The target was a DUF4326 domain-containing protein from Rhodobacterales.

Target sequence: MSPKRIQMTRQKPWRHEHPDAVIVARPSKWGNPFKIGAARCSRRGGTYLEERVKDAETAVRFFRDMLSYQKRPYPSQEEIAAELRGRDLACWCPLDQPCHADVLLELANRDA

Starting nanobody, numbered sequentially rather than by an antibody scheme: EVQLVESGGGLVQAGGSLRLSCVASGITSDLYFMAWYRQPPGNERDWVATIFGGGTDYADSVKGRFTVSRDNAKNTLYLQMNSLEPEDTATYYCWDFPRNIWGQGTLVTVSS

The two are predicted to dock like this:
Amino acid sequence: MSPKRIQMTRQKPWRHEHPDAVIVARPSKWGNPFKIGAARCSRRGGTYLEERVKDAETAVRFFRDMLSYQKRPYPSQEEIAAELRGRDLACWCPLDQPCHADVLLELANRDA
Amino acid sequence: EVQLVESGGGLVQAGGSLRLSCVASGITSDLYFMAWYRQPPGNERDWVATIFGGGTDYADSVKGRFTVSRDNAKNTLYLQMNSLEPEDTATYYCWDFPRNIWGQGTLVTVSS
Repeated sequence: MSPKRIQMTRQKPWRHEHPDAVIVARPSKWGNPFKIGAARCSRRGGTYLEERVKDAETAVRFFRDMLSYQKRPYPSQEEIAAELRGRDLACWCPLDQPCHADVLLELANRDA
Repeated sequence: EVQLVESGGGLVQAGGSLRLSCVASGITSDLYFMAWYRQPPGNERDWVATIFGGGTDYADSVKGRFTVSRDNAKNTLYLQMNSLEPEDTATYYCWDFPRNIWGQGTLVTVSS
């Protein structure tokens, strides 16, 4: 009964089995802004750091960190809940790999 | 070294229009997930608009009046501001938020 992550593929018409799933892959507004291979800059304690998004786990960690900020350039917690609660989420990521869709599932379906 | 430089701000009368530019230099962004923020005098920085590969999204206060666009050939993000009101007075910033890089801002003053 719990909503789940759906892996999209071009080889099978996944939409027929999941017609109400929400696409959360780029270029959707629900995409993960942190692309593997890109660099991200930060400053902590006056120290400049550059960190690359080396893998899917890192991309998801950065995504989760971004969502902890109230004023962020990503849909609000209220919008996540209103649009994604109870919905399966579709992304290209293999189901055995970390995906930001798992974070969205968690946030959309938690009790407020 | 990555830099964002905003320009196009100035003094404009209510009802007027301005177009802000944000030029990215150093490392070419794909301009996929970038945002405009504004900071009114004495207030916190507020989200204005986001551009992502599949579209744009706007704060309710600016919908219908502001339009984000981009020119990948010039590595430039634009904010077209129409029907300006005194409440739009602020310093406007662009943000490459996957890289966590901000511009220095451009001041817009809207007089009655």

All structures and binding outcomes described here were predicted by computation, and none was measured.

The first variant combined Y32F and F97W in the binder, and the modelled interface deteriorated sharply. In the starting design, Tyr32 lay against target Arg26 and Pro27 and hydrogen-bonded to the Ser28 backbone, while Phe97 sat among target Pro33, Phe34, Met66 and Pro73. The variant could not be placed reliably. Tryptophan may have been too bulky for that hydrophobic site, although neither substitution was tested alone.

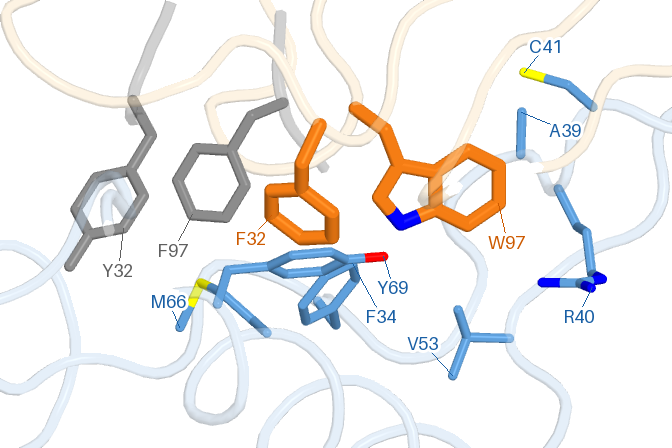
F97W and Y32F, with old side chains gray, new ones orange and target residues, including Phe34, Arg40 and Met66, blue. Only one of the repeated predictions is pictured each time, with dashes for its possible hydrogen bonds; the text follows the consensus of the predictions, so the two can differ.

P98W with R99E also caused a large deterioration. Binder Pro98 had touched target Pro33, and the backbones of Pro98 and Arg99 had hydrogen-bonded to target Arg40 and Cys41, respectively. No dependable pose emerged, possibly because the rigid proline had held this stretch of CDR3 in shape for those bonds.

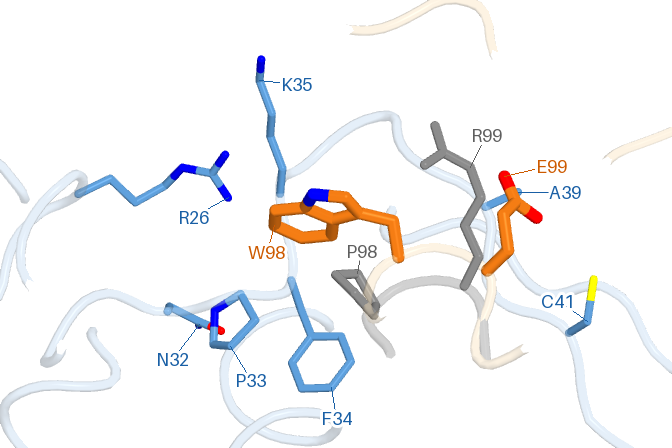
P98W and R99E laid onto the earlier pose, near target Pro33, Phe34 and Cys41.

With Y32P and P98Q, the modelled interface deteriorated severely. The pair removed the aromatic ring beside target Arg26 and Pro27 and the proline beside target Pro33. The binding mode became uncertain, perhaps because both loops changed their backbone preferences.

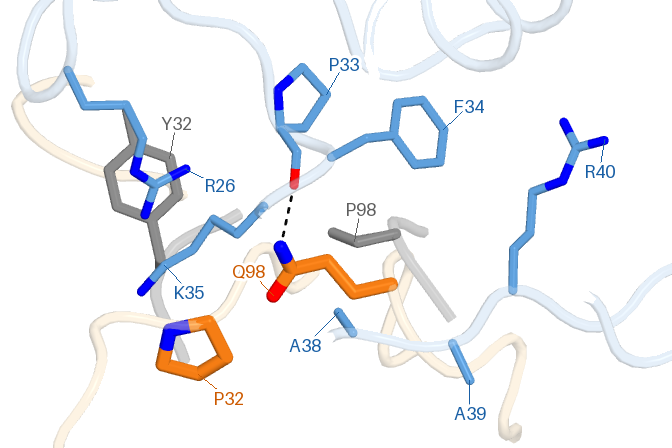
P98Q and Y32P with target Arg26, Pro33 and Arg40.

A steep deterioration followed D30E and F52E. Binder Asp30 had formed a salt bridge with target Arg26, and Phe52 had rested against target Lys29. Glutamate might suit lysine by charge, but it offers less nonpolar surface to the lysine's hydrocarbon stem. Without a credible pose, this explanation remained tentative.

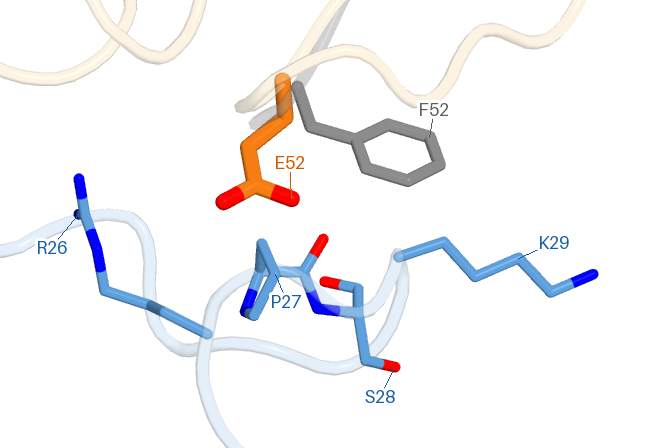
F52E laid onto the earlier pose, near target Pro27, Ser28 and Lys29.

W95F and N100Q made the modelled interface deteriorate greatly, leaving the starting design as the incumbent. Binder Trp95 had covered target Pro73, while Asn100 had contacted target Arg40 and hydrogen-bonded to the Cys41 backbone. Both substitutions were conservative, yet the complex was poorly defined, suggesting that ring size, amide reach or both mattered.

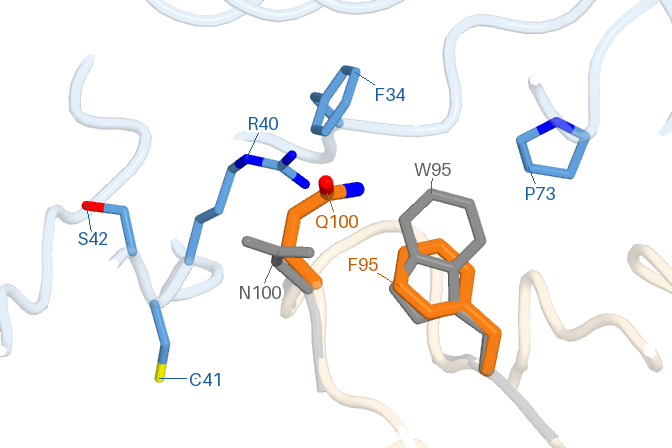
N100Q and W95F laid onto the earlier pose, near target Arg40, Cys41 and Pro73.

With F33M and F97I, the modelled interface improved, and this variant became the incumbent. Binder Met33 kept the contacts with target Pro33 and Tyr74. Ile97 retained the backbone hydrogen bond to target Arg40 and the contact with Pro73, but gave up Pro33, Phe34 and Met66. Elsewhere, binder Tyr32 reached target Pro33, framework Trp47 met target Arg72, and binder Gly53 formed a backbone hydrogen bond with target Pro27. Replacing two rings with slimmer hydrophobic side chains may have let the surrounding surface settle closer.

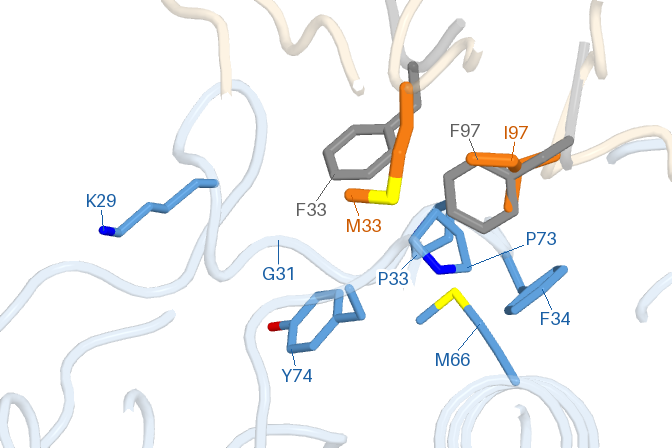
F97I and F33M with target Pro33, Met66, Pro73 and Tyr74.

M33V and P98T, made on the new incumbent, brought a marked deterioration. Binder Met33 had contacted target Pro33 and Tyr74, and Pro98 had adjoined the same target proline. The variant had no trustworthy pose; valine's shorter reach or the loss of proline's constraint could have been responsible.

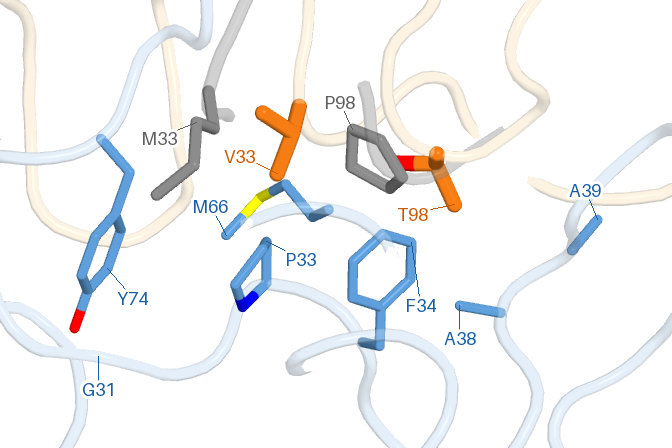
P98T and M33V with target Pro33, Phe34 and Tyr74.

The modelled interface deteriorated with M33A and D57N, though less drastically. Binder Ala33 still touched target Pro33 but no longer reached Tyr74. In the incumbent, Asp57 had formed a salt bridge with target Arg72 while lying near the like-charged Glu79. Asn57 instead contacted target Lys29 and Pro75 and hydrogen-bonded to the Lys29 backbone. Binder Tyr32 and Tyr37 gained contacts with target Lys35 and Pro73, respectively, but CDR1 lost its salt bridge to target Arg26 and its links to Pro27 and Ser28. The losses apparently outweighed any relief of charge repulsion.

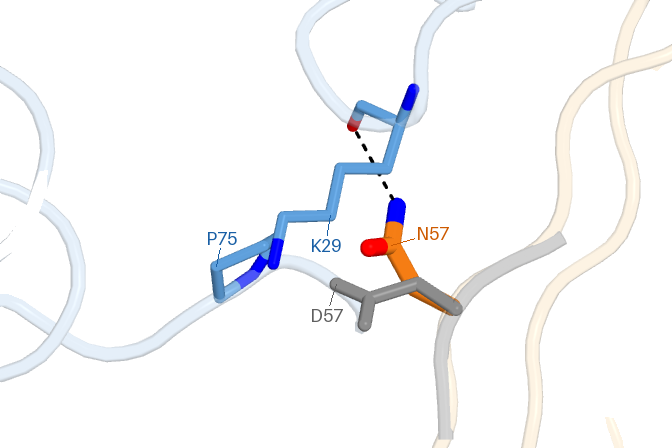
D57N with target Lys29 and Pro75, the old binder laid onto the new pose.

Y32E with T50E produced a large deterioration. Binder Tyr32 had lain against target Arg26, Pro27 and Pro33, and Thr50 had hydrogen-bonded to the backbone of target Pro73. No reliable complex was obtained. Carboxylates are costly to remove from water and probably suited these proline-rich surfaces poorly.

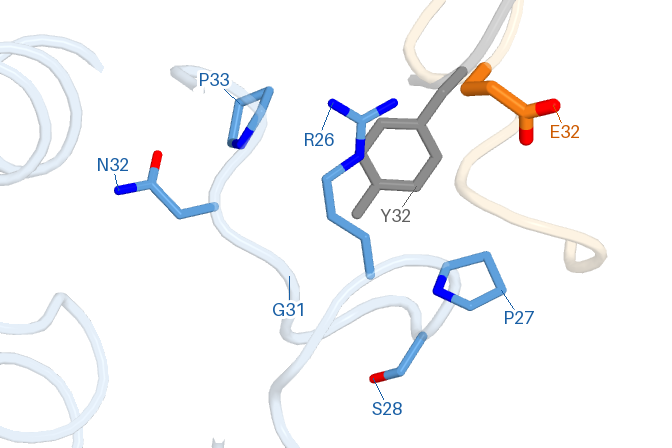
Y32E laid onto the earlier pose, near target Arg26, Pro27 and Pro33.

Under Y32R and P98R, the modelled interface again deteriorated sharply. Two rings that had contacted target Pro33 became flexible cations, and the binder's position was unresolved. Lost packing and repulsion from target Arg26 were both plausible causes.

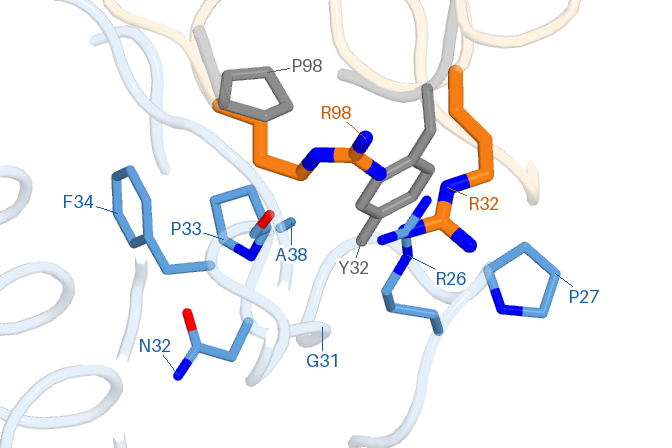
Y32R and P98R laid onto the earlier pose, near target Arg26, Pro33 and Phe34.

Pairing Y32R with N100I likewise led to severe deterioration. Besides losing the CDR1 ring, the binder lost the amide that had bonded to the backbone of target Cys41, a role isoleucine's side chain cannot fill. Either loss might explain why no convincing pose was found.

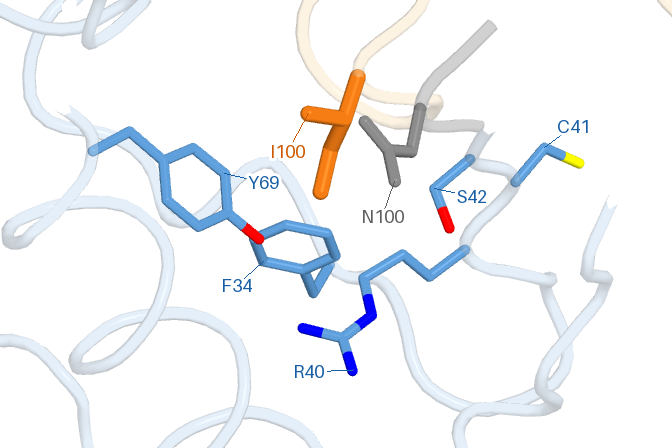
N100I with target Arg40, Cys41 and Ser42.

Y32F with F52W improved the modelled interface, and both were carried forward. Binder Phe32 lacked the hydrogen bond to target Ser28, but kept the contacts with Arg26, Pro27 and Pro33 and added Gly31, suggesting that the ring mattered more than the hydroxyl. Trp52 lay against target Lys29, as phenylalanine had. Binder Thr50 gained packing against target Pro73, and the backbone bond to target Pro27 moved from binder Gly53 to Gly54. The contributions of the two substitutions could not be separated.

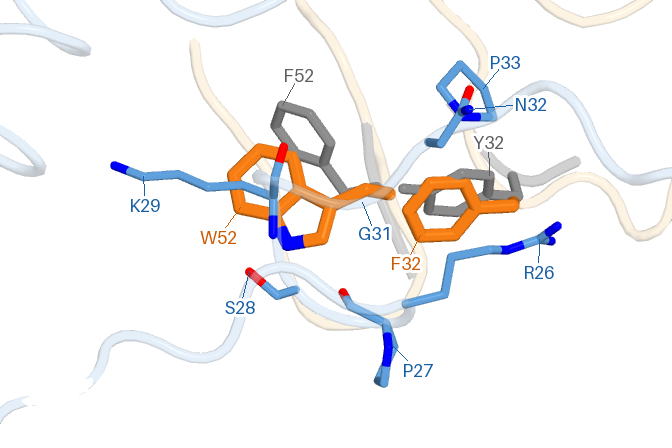
Y32F and F52W with target Arg26, Pro27, Lys29 and Pro33.

After P98D and I101R, the modelled interface deteriorated heavily. In the incumbent, Pro98 touched target Pro33, and Ile101 rested against target Cys41 and Tyr48. Placing charges at these largely nonpolar contacts may have disrupted them, although the pose was too uncertain to show how.

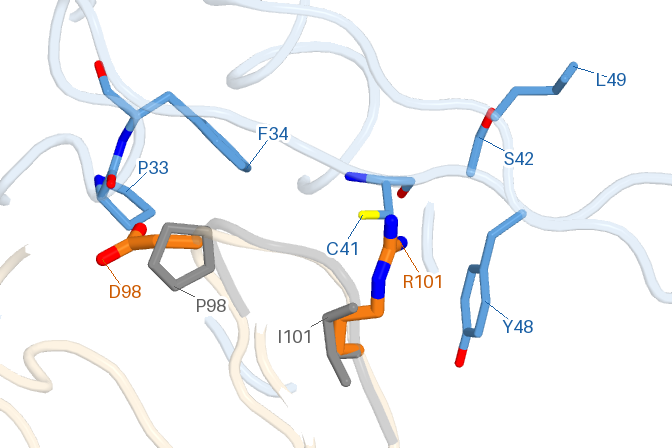
P98D and I101R laid onto the earlier pose, near target Pro33, Cys41 and Tyr48.

G53D and G54D left the modelled interface essentially unchanged and were not retained. Binder Gly53 had only grazed target Pro27, while Gly54 had bonded to its backbone. Both aspartates contacted that proline, but the hydrogen bond disappeared, perhaps an even exchange.

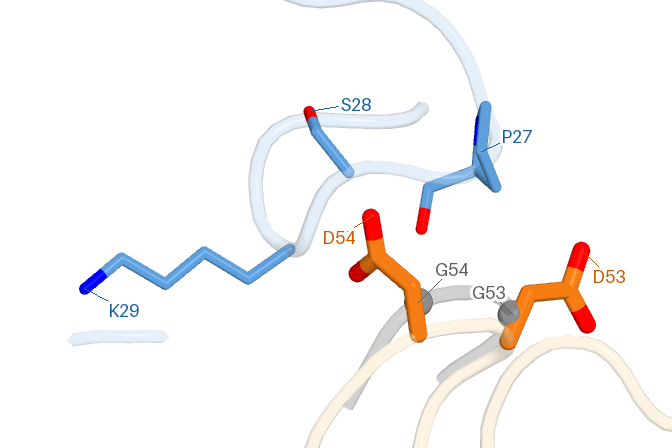
G54D and G53D with target Pro27, Ser28 and Lys29.

W52I and G55Y yielded an improvement and passed into the incumbent. Binder Ile52 preserved the contact with target Lys29 and added Tyr74. Gly55 had made no consistent contact, whereas Tyr55 lay against target Lys29 and Pro75 and hydrogen-bonded to Glu79. Binder Met33 also gained target Met66 and Pro73, although the backbone bond from binder Gly54 to target Pro27 was lost. The tyrosine plausibly extended the interface while the smaller isoleucine made room, but neither effect was isolated.

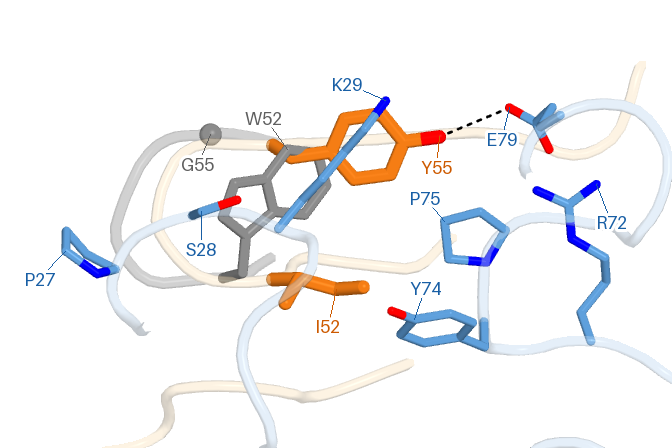
W52I and G55Y with target Lys29, Tyr74, Pro75 and Glu79.

Y55L with P98K caused the modelled interface to deteriorate sharply. Leucine could not reproduce the tyrosine's hydrogen bond to target Glu79, and lysine replaced a proline that had contacted target Pro33 and Phe34 and bonded through its backbone to Arg40. With no well-defined pose, either substitution could have been the cause.

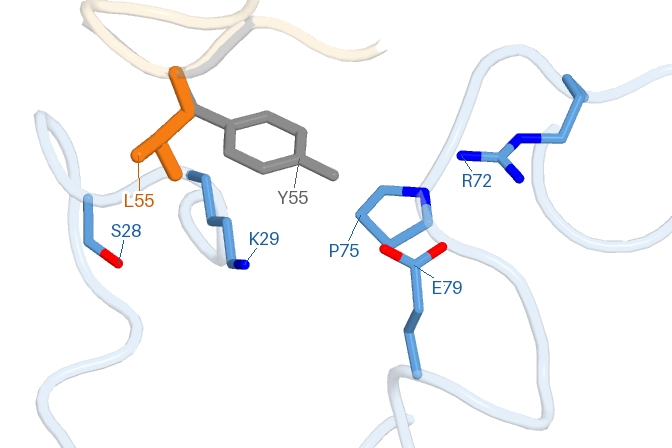
Y55L laid onto the earlier pose, near target Lys29, Pro75 and Glu79.

The best design therefore carried Y32F, F33M, F52I, G55Y and F97I. Its modelled interface was greatly improved over the start and was predicted with confidence.

Final sequence: EVQLVESGGGLVQAGGSLRLSCVASGITSDLFMMAWYRQPPGNERDWVATIIGGYTDYADSVKGRFTVSRDNAKNTLYLQMNSLEPEDTATYYCWDIPRNIWGQGTLVTVSS

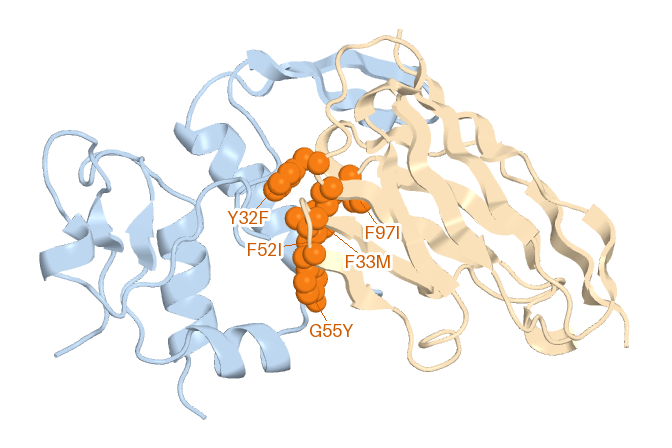
The whole final complex, with the target pale blue, the binder pale orange and side chains that differ from the start as orange spheres.

Overall, the predictions favored hydrophobic coverage of the target's proline-rich surface. On the binder, this meant an aromatic ring at position 32 against target Arg26, Pro27 and Pro33, methionine at 33 reaching target Pro33, Met66, Pro73 and Tyr74, and isoleucine at 97 beside target Met66 and Pro73. In CDR2, they favored a nonpolar residue at 52 against target Lys29, together with tyrosine at 55 reaching target Pro75 and Glu79.

The favored design also kept Trp47 and Trp95 against target Pro73, and the hydrogen bonds from binder residues 97 to 100 to target Arg40 and Cys41. Acidic binder residues complemented the target's basic ones: Asp30 paired with Arg26, framework Glu44 and Asp46 with Lys71, and Asp57 with Arg72. The predictions disfavored variants that replaced binder Pro98 or Asn100, removed the aromatic ring at 32, shortened 33 to valine or alanine, enlarged 97 to tryptophan, or introduced glutamate at 50 or 52 or arginine at 101. Because every variant carried two substitutions, these preferences for individual positions remained inferences.